Interviewer: The site is a helical surface where charged and small polar side chains lie among a few hydrophobic ones, so a binder must make up for the water it displaces. The target is 5-carboxymethyl-2-hydroxymuconate isomerase from Alphaproteobacteria, and the binder is a nanobody, numbered sequentially along its chain.

Target sequence: MPHMVISYSKALAEKIDIQQLTQAIWDSADKTGLFTPQAIKVRAFPVEHYVTANTDQPFVHVDAKLFEGRTVEQKQSMLSGYFDVIANLVADDVSISVEAIELAKSNYLKR

Starting nanobody: DVQLVESGGGLVQPGGSLRLSCAASESILRFYSMAWYRQGPGEQRELVAVINQYGDTKYADSVKGRFTISRDNAKNMVYLLMSNLRPEDTAVYYCNRRHSGPWGQGTQVTVSS

Computed backbone of the complex, before any changes:
Amino acid sequence: MPHMVISYSKALAEKIDIQQLTQAIWDSADKTGLFTPQAIKVRAFPVEHYVTANTDQPFVHVDAKLFEGRTVEQKQSMLSGYFDVIANLVADDVSISVEAIELAKSNYLKR
Amino acid sequence: DVQLVESGGGLVQPGGSLRLSCAASESILRFYSMAWYRQGPGEQRELVAVINQYGDTKYADSVKGRFTISRDNAKNMVYLLMSNLRPEDTAVYYCNRRHSGPWGQGTQVTVSS
């Protein structure tokens, strides 16, 4: 754990390199010092059907899934970093949101 | 609630310099990217400069090489050093966290001969 899951409006891939976006989020997560690099996973899903601001405004949203136990300040700093790397890659009219989703270790298994 | 107060604006001649200051009411600025924005008469607010929590900076093309953003986390301050000012830099300047939020009153910069 953690997992950063990116949802983005499909047409955005014509304007930016989505793989570059996933790498930028991975780099930002590593830079926090909160996670073991081998545990950081990032993936992105295109969204074809959506409504933003009662229109088709492009968007990027990140669900940042992490274990409980971090401070509010640690989570805010992490989310600020994700926002920044997205804002650096997309046009000013792109809606950006990032959120932290905490889970208990008992709800997570991996190999 | 973090309160952000801008200061340091004024009337200056073309080619002049000003340093804007942004004071925060709380010591949390070091966890956020901070930015300067500006808004001219009848214009939309535009991003001018950003400094992230690691000290990396980014500038609008219109101000590159002329403006420098910096931060002093010990004093809860963000600065914008503006050099070689031009009439098109005339605007109200605002500082804020990059995620947006409530805006302060800003500080007026007027560049006129």
């Amino acid at each position: 754990m953690p997992h950063m899951v990116i949802s983005y409006s499909k047409a955005l891939a014509e304007k930016i390199d989505i793989q570059q976006l996933t790498q930028a989020i991975w780099d930002s997560a590593d830079k926090t010092g909160l996670f073991t690099p081998q545990a950081i996973k990032v993936r992105a899903f295109p969204v074809e059907h959506y409504v933003t601001a009662n229109t088709d405004q492009p968007f990027v949203h990140v669900d940042a899934k992490l274990f409980e136990g971090r401070t509010v300040e640690q989570k805010q700093s992490m989310l600020s970093g994700y926002f920044d790397v997205i804002a650096n890659l997309v046009a000013d009219d792109v809606s950006i949101s990032v959120e932290a989703i905490e889970l208990a270790k008992s709800n997570y298994l991996k190999r | 609630d973090v309160q952000l107060v801008e200061s340091g604006g004024g009337l200056v001649q073309p080619g002049g310099s000003l340093r804007l200051s942004c004071a925060a009411s709380e010591s949390i600025l070091r966890f956020y990217s901070m930015a300067w924005y500006r808004q001219g008469p009848g214009e939309q607010r535009e991003l001018v400069a950003v400094i992230n929590q690691y000290g990396d900076t980014k500038y609008a093309d219109s101000v590159k090489g002329r403006f420098t953003i910096s931060r002093d986390n010990a004093k809860n301050m963000v600065y914008l050093l503006m050099s070689n000012l031009r009439p098109e830099d005339t605007a109200v300047y605002y500082c804020n966290r990059r995620h947006s939020g409530p805006w302060g009153q800003g500080t007026q910069v007027t560049v006129s001969s």

What kind of evidence do we have?

Designer: Every structure is a computed model of the complex, and every binding outcome is a prediction, not a measurement.

Interviewer: The first mutant is F31Y+Y54F, in the binder's CDR1 and CDR2. What do the original residues touch, and what happens?

Designer: The starting design has no reliable placement on the target, so I can't assign contacts. Predicted affinity is about the same, and the placement stays uncertain. Adding a hydroxyl to one ring and removing it from the other leaves the starting design as the current lead.

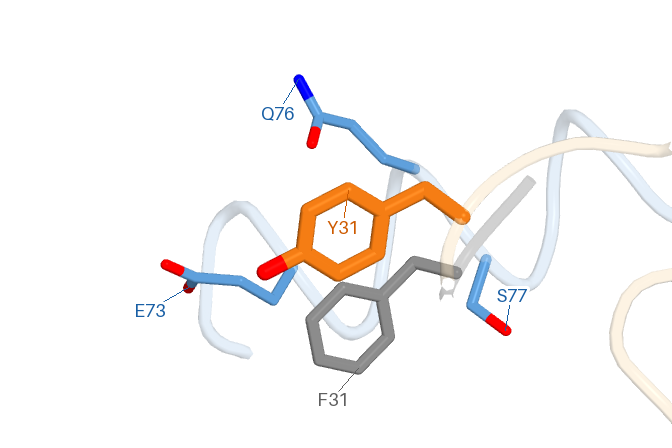
F31Y near target E73, Q76 and S77, with the old side chain gray, the new one orange and target residues blue. Throughout, dashed lines are the polar contacts of just the one model drawn; the discussion ignores those that don't recur across predictions.

Interviewer: What about Y54E, which puts an acid in CDR2?

Designer: It is predicted to diminish binding, and is dropped. Neither version docks convincingly, so contacts can't tell us why.

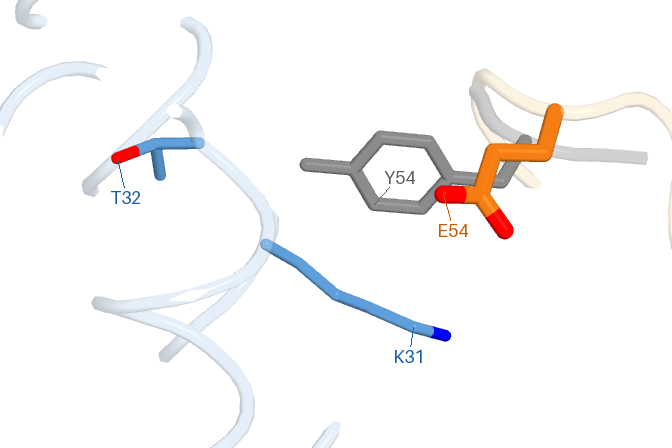
Y54E beside target K31 and T32.

Interviewer: And N52P+K58G, at two CDR2 positions with no established partners?

Designer: The modelled interaction gets weaker, still without a dependable pose. Proline restricts the backbone and glycine loosens it, so either might disturb the loop. Both original residues stay.

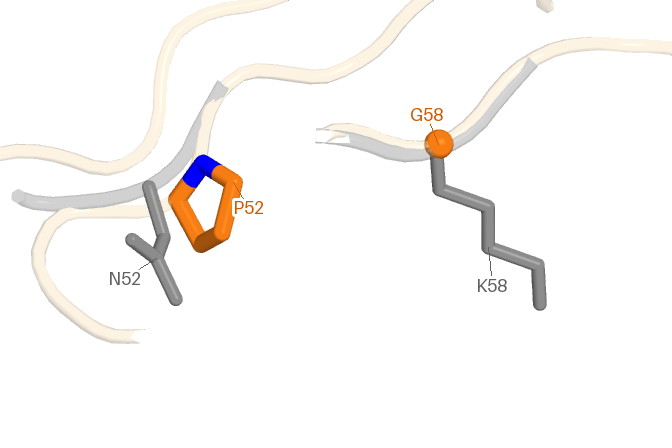
N52P+K58G, with the old binder laid onto the new pose and no target residue close enough to draw.

Interviewer: Y54I trades that tyrosine for a branched hydrocarbon. How does it fare?

Designer: Predicted affinity is lower, and the docking remains unresolved. Since glutamate and isoleucine both lose ground while the mutant containing phenylalanine holds level, an aromatic ring may matter here. Y54 is kept.

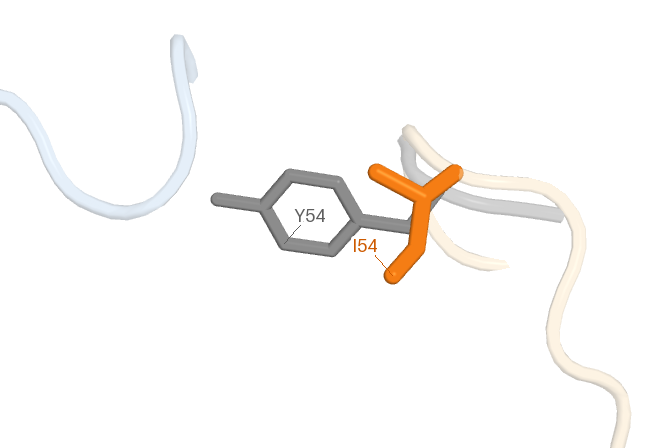
Y54I, with the old binder laid onto the new pose and no target residue within drawing distance.

Interviewer: S100I changes a CDR3 serine, also without a known partner. What follows?

Designer: It is predicted to boost binding, and becomes the current lead. There is now a credible pose, with I100 against target F83. A hydrophobic side chain plausibly suits that ring better than a small hydroxyl does.

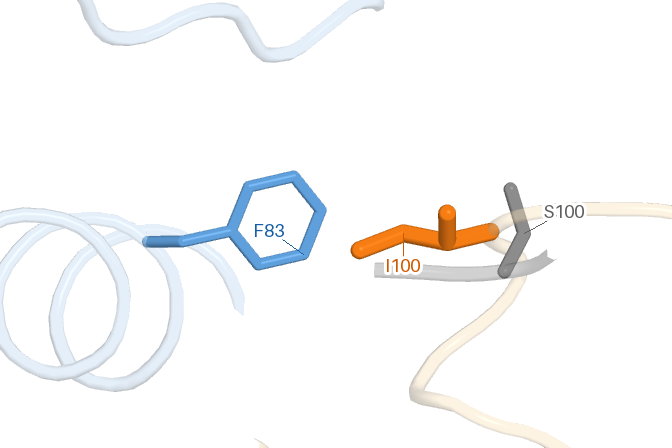
S100I beside target F83.

Interviewer: With I100 in place, what does Y32T do in CDR1?

Designer: Y32 only grazes target S80, and replacing it leaves predicted affinity essentially unchanged. T32 rests on S80, binder I28 meets target E73, and binder K58 hydrogen bonds to target N88. However, the binder's F31 backbone loses its bond to S80, and I100 leaves F83. The gains and losses seem to cancel, and Y32 stays.

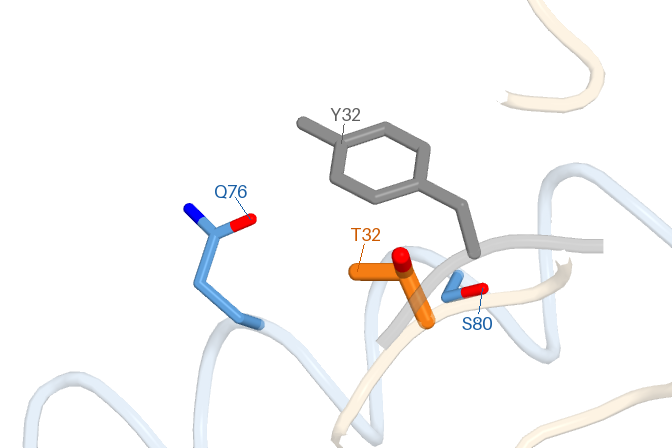
Y32T with target Q76 and S80.

Interviewer: Take F31L+S33A, in the same loop. What do those residues do beforehand?

Designer: F31 lies against target E73 and bonds through its backbone to S80, while S33 touches and hydrogen bonds to target D84. The mutant is predicted to bind more tightly, and both replacements carry forward. L31 keeps the phenylalanine's contacts and adds target Q76. A33 still touches D84, but trades that hydrogen bond for a backbone bond to S80. Binder Y32 settles onto S80, while binder Q53 loses its packing against S77. Smaller side chains may let CDR1 sit closer to the helix, though this pair doesn't separate their contributions.

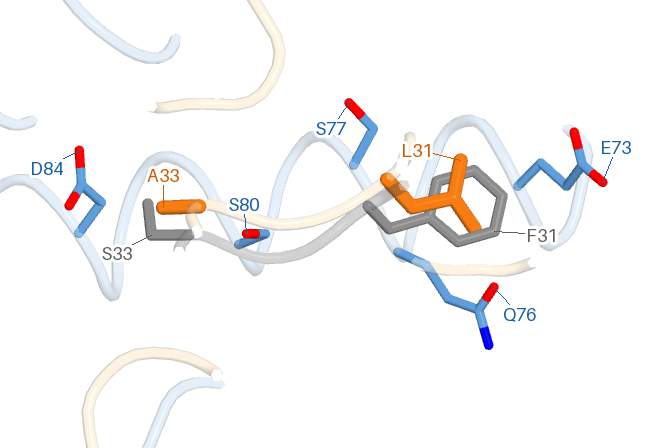
F31L+S33A with target E73, Q76, S77, S80 and D84.

Interviewer: How about Q53L+Y54F in CDR2?

Designer: Q53 hydrogen bonds to both the backbone and side chain of target S77, and Y54 leans on target K31. Predicted affinity is far lower, and the pose becomes unreliable, so the pair is discarded. Leucine's side chain cannot make glutamine's bonds, which is a likely cause, but Y54F could contribute.

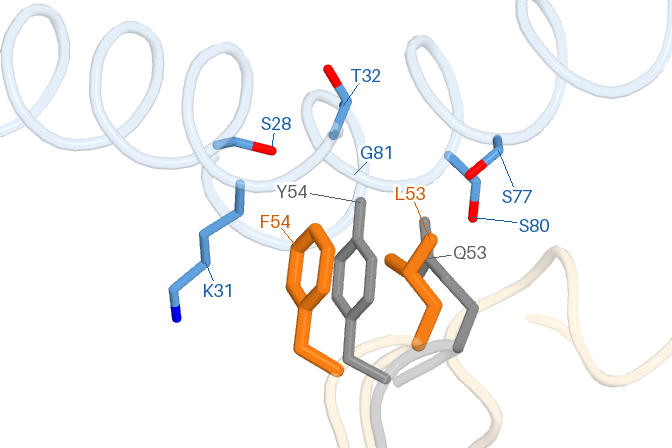
Q53L+Y54F with target S28, K31, T32, S77, S80 and G81.

Interviewer: Y54Q+H99E spans CDR2 and CDR3. What happens there?

Designer: Y54 has that contact with target K31, and H99 just brushes target D92. The modelled interaction gets much weaker, with no trustworthy placement, and the current lead stands. Losing the ring or bringing an acid near D92 could each be responsible.

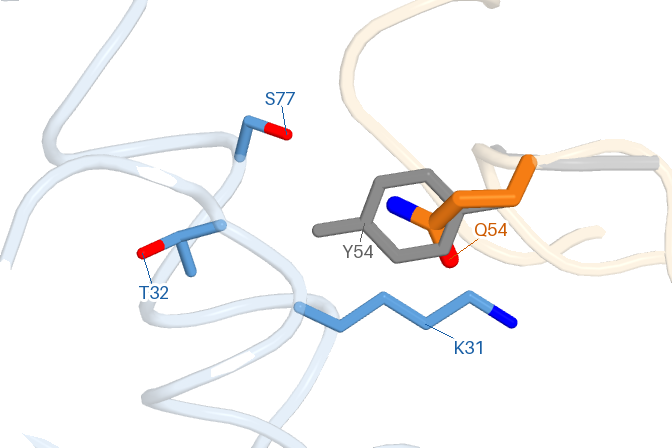
Y54Q, laid onto the earlier design's pose, with target K31, T32 and S77.

Interviewer: Binder L31 touches target E73 and Q76, with a backbone bond to S80. What does L31Y do?

Designer: It is predicted to impair binding severely, so leucine stays. Y31 retains the backbone bond and the E73 contact, but touches S77 in place of Q76, and binder R30 loses its salt bridge to E73. I infer that the larger ring disturbs the geometry of the neighbouring charge pair.

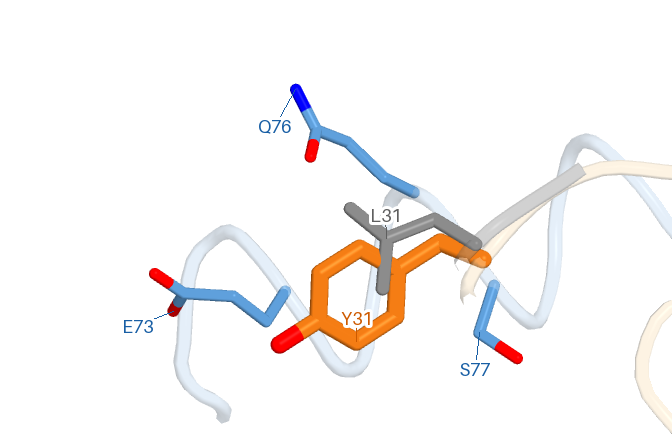
L31Y with target E73, Q76 and S77.

Interviewer: And L31Y+I100S, which changes that leucine along with the isoleucine resting on target F83?

Designer: This mutant is predicted to bind far more weakly than the current lead. Y31 touches E73 and S77 without the backbone bond, and S100 has no lasting contact. The R30 salt bridge goes, as does Y32's packing on S80. Binder R98 moves from F83 to target A87 and a bond with the D84 backbone, while H99 meets F83. That rearrangement apparently cannot cover the losses, and neither replacement is kept.

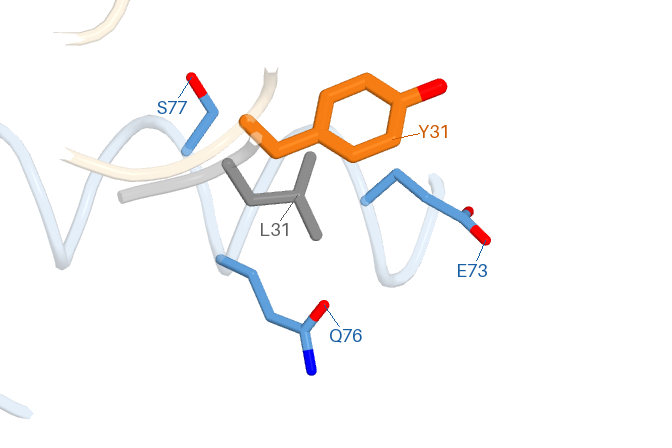
L31Y from the double mutant, with target E73, Q76 and S77.

Interviewer: Starting from those same contacts, what about L31F+I100L?

Designer: Predicted affinity is much lower, so the current lead is unchanged. F31 touches E73 and S77 and keeps the backbone bond, but the R30 salt bridge disappears again. L100 only skims F83. Either change could account for the decline.

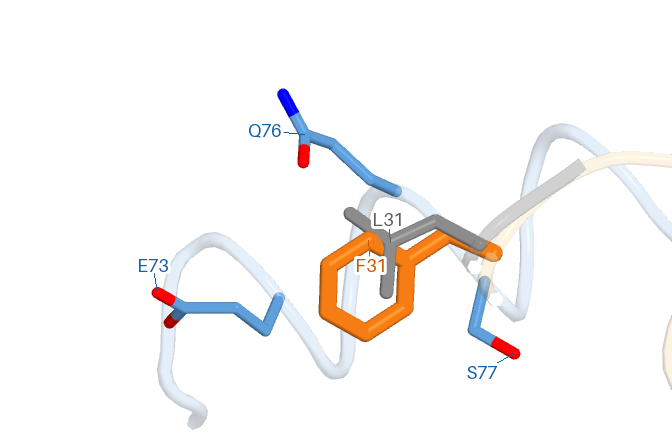
L31F from the double mutant, with target E73, Q76 and S77.

Interviewer: V50T+T57I returns to CDR2. Where do those residues sit?

Designer: V50 makes glancing contact with target D84, and T57 has no regular partner. The pair is predicted to improve binding, and joins the current lead. Neither new residue holds a contact with the target, but binder N52 gains a hydrogen bond to D84. The effect may be indirect, through loop shape, and I can't assign it to either replacement.

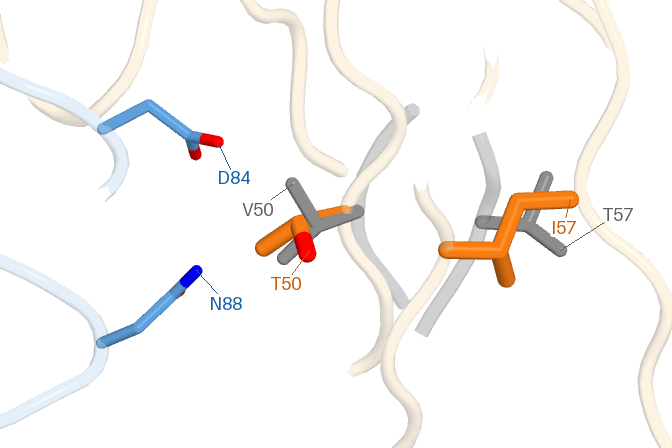
V50T+T57I with target D84 and N88.

Interviewer: In this lead, L31 lies against target E73 and S77. What does L31F do alone?

Designer: It is predicted to diminish binding sharply, and is set aside. F31 touches the same residues, yet R30 loses its bridge to E73. Phenylalanine shares this behaviour with tyrosine, which points to the ring's bulk more than the hydroxyl.

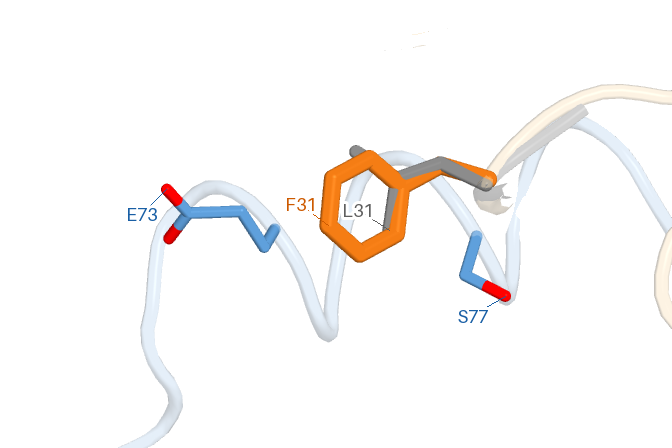
L31F with target E73 and S77.

Interviewer: What comes of A33Y+I100V?

Designer: A33 sits against target D84 with its backbone bonded to S80, and I100 rests on F83. The modelled interaction gets far weaker, and no convincing pose remains. Tyrosine may crowd the helix, or the shorter valine may unsettle CDR3. Neither is adopted.

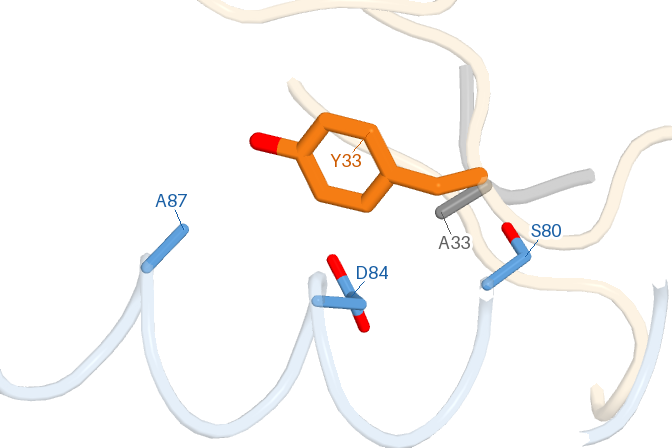
A33Y, laid onto the earlier design's pose, with target S80, D84 and A87.

Interviewer: And Q53T+I100V, changing the glutamine bonded to target S77 and the isoleucine on F83?

Designer: Predicted affinity is far lower, the placement is again uncertain, and the current lead stays. Threonine is polar but may be too short to reach S77. Because this mutant shares I100V with the previous one, valine could also explain both results.

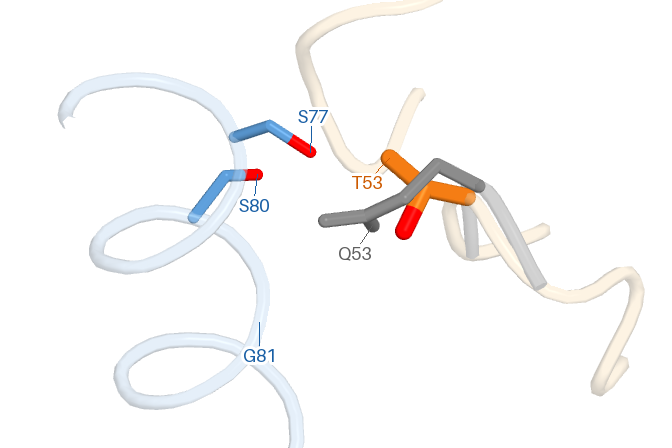
Q53T with target S77, S80 and G81.

Interviewer: I100M puts a flexible, unbranched side chain in place of that isoleucine on F83. What is the result?

Designer: The mutant is predicted to bind more tightly, and becomes the current lead. M100 itself has no persistent target contact. Instead, binder H99 lies against F83 and R98 gains contact with A87. Methionine may let CDR3 arrange its neighbours more favorably. Those contacts also appear in L31Y+I100S, however, so they aren't a full explanation.

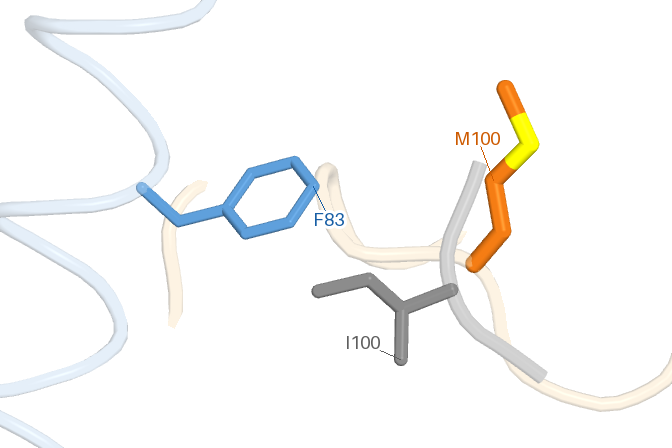
I100M beside target F83.

Interviewer: Which design comes out best overall?

Designer: The one carrying F31L+S33A+V50T+T57I+S100M. Its predicted affinity is far higher than the starting design's, and its interface is modelled with confidence.

Final nanobody: DVQLVESGGGLVQPGGSLRLSCAASESILRLYAMAWYRQGPGEQRELVATINQYGDIKYADSVKGRFTISRDNAKNMVYLLMSNLRPEDTAVYYCNRRHMGPWGQGTQVTVSS

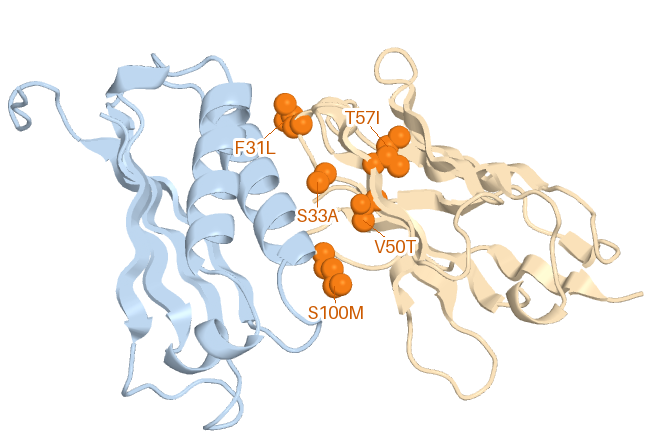
The whole final complex, with the target pale blue, the binder pale orange and side chains that differ from the start as orange spheres.

Interviewer: So what does this target want from a binder?

Designer: In CDR1, the predictions favor a positive charge followed by a compact hydrophobic residue: R30 pairs with target E73, and L31 fits against E73 and S77, bonding to S77 through its backbone. Y32 bonds to target Q76 and covers S80, while a small A33 sits on D84 with its backbone bonded to S80.

In CDR2, they favor amides that can hydrogen bond, N52 to target D84 and Q53 to target S77, and an aromatic Y54 against target K31 and T32. Binder D56 forms a salt bridge with that lysine, and K58 rests on target N88. T50 and I57, as a pair, seem to help indirectly.

In CDR3, R98 supplies both charge and reach, pairing with target D84, bonding to N88 and lying across F83 and A87. H99 also covers F83. At position 100, the predictions favor methionine over isoleucine, and isoleucine over serine, even though methionine makes no steady contact.

The clearest thing to avoid is an aromatic ring at binder position 31, which repeatedly costs the R30 salt bridge when it replaces leucine. The predictions also disfavor glutamate or isoleucine at 54. Bulk at 33, loss of glutamine at 53, valine at 100, and proline at 52 with glycine at 58 all deserve caution, though that evidence comes only from paired replacements.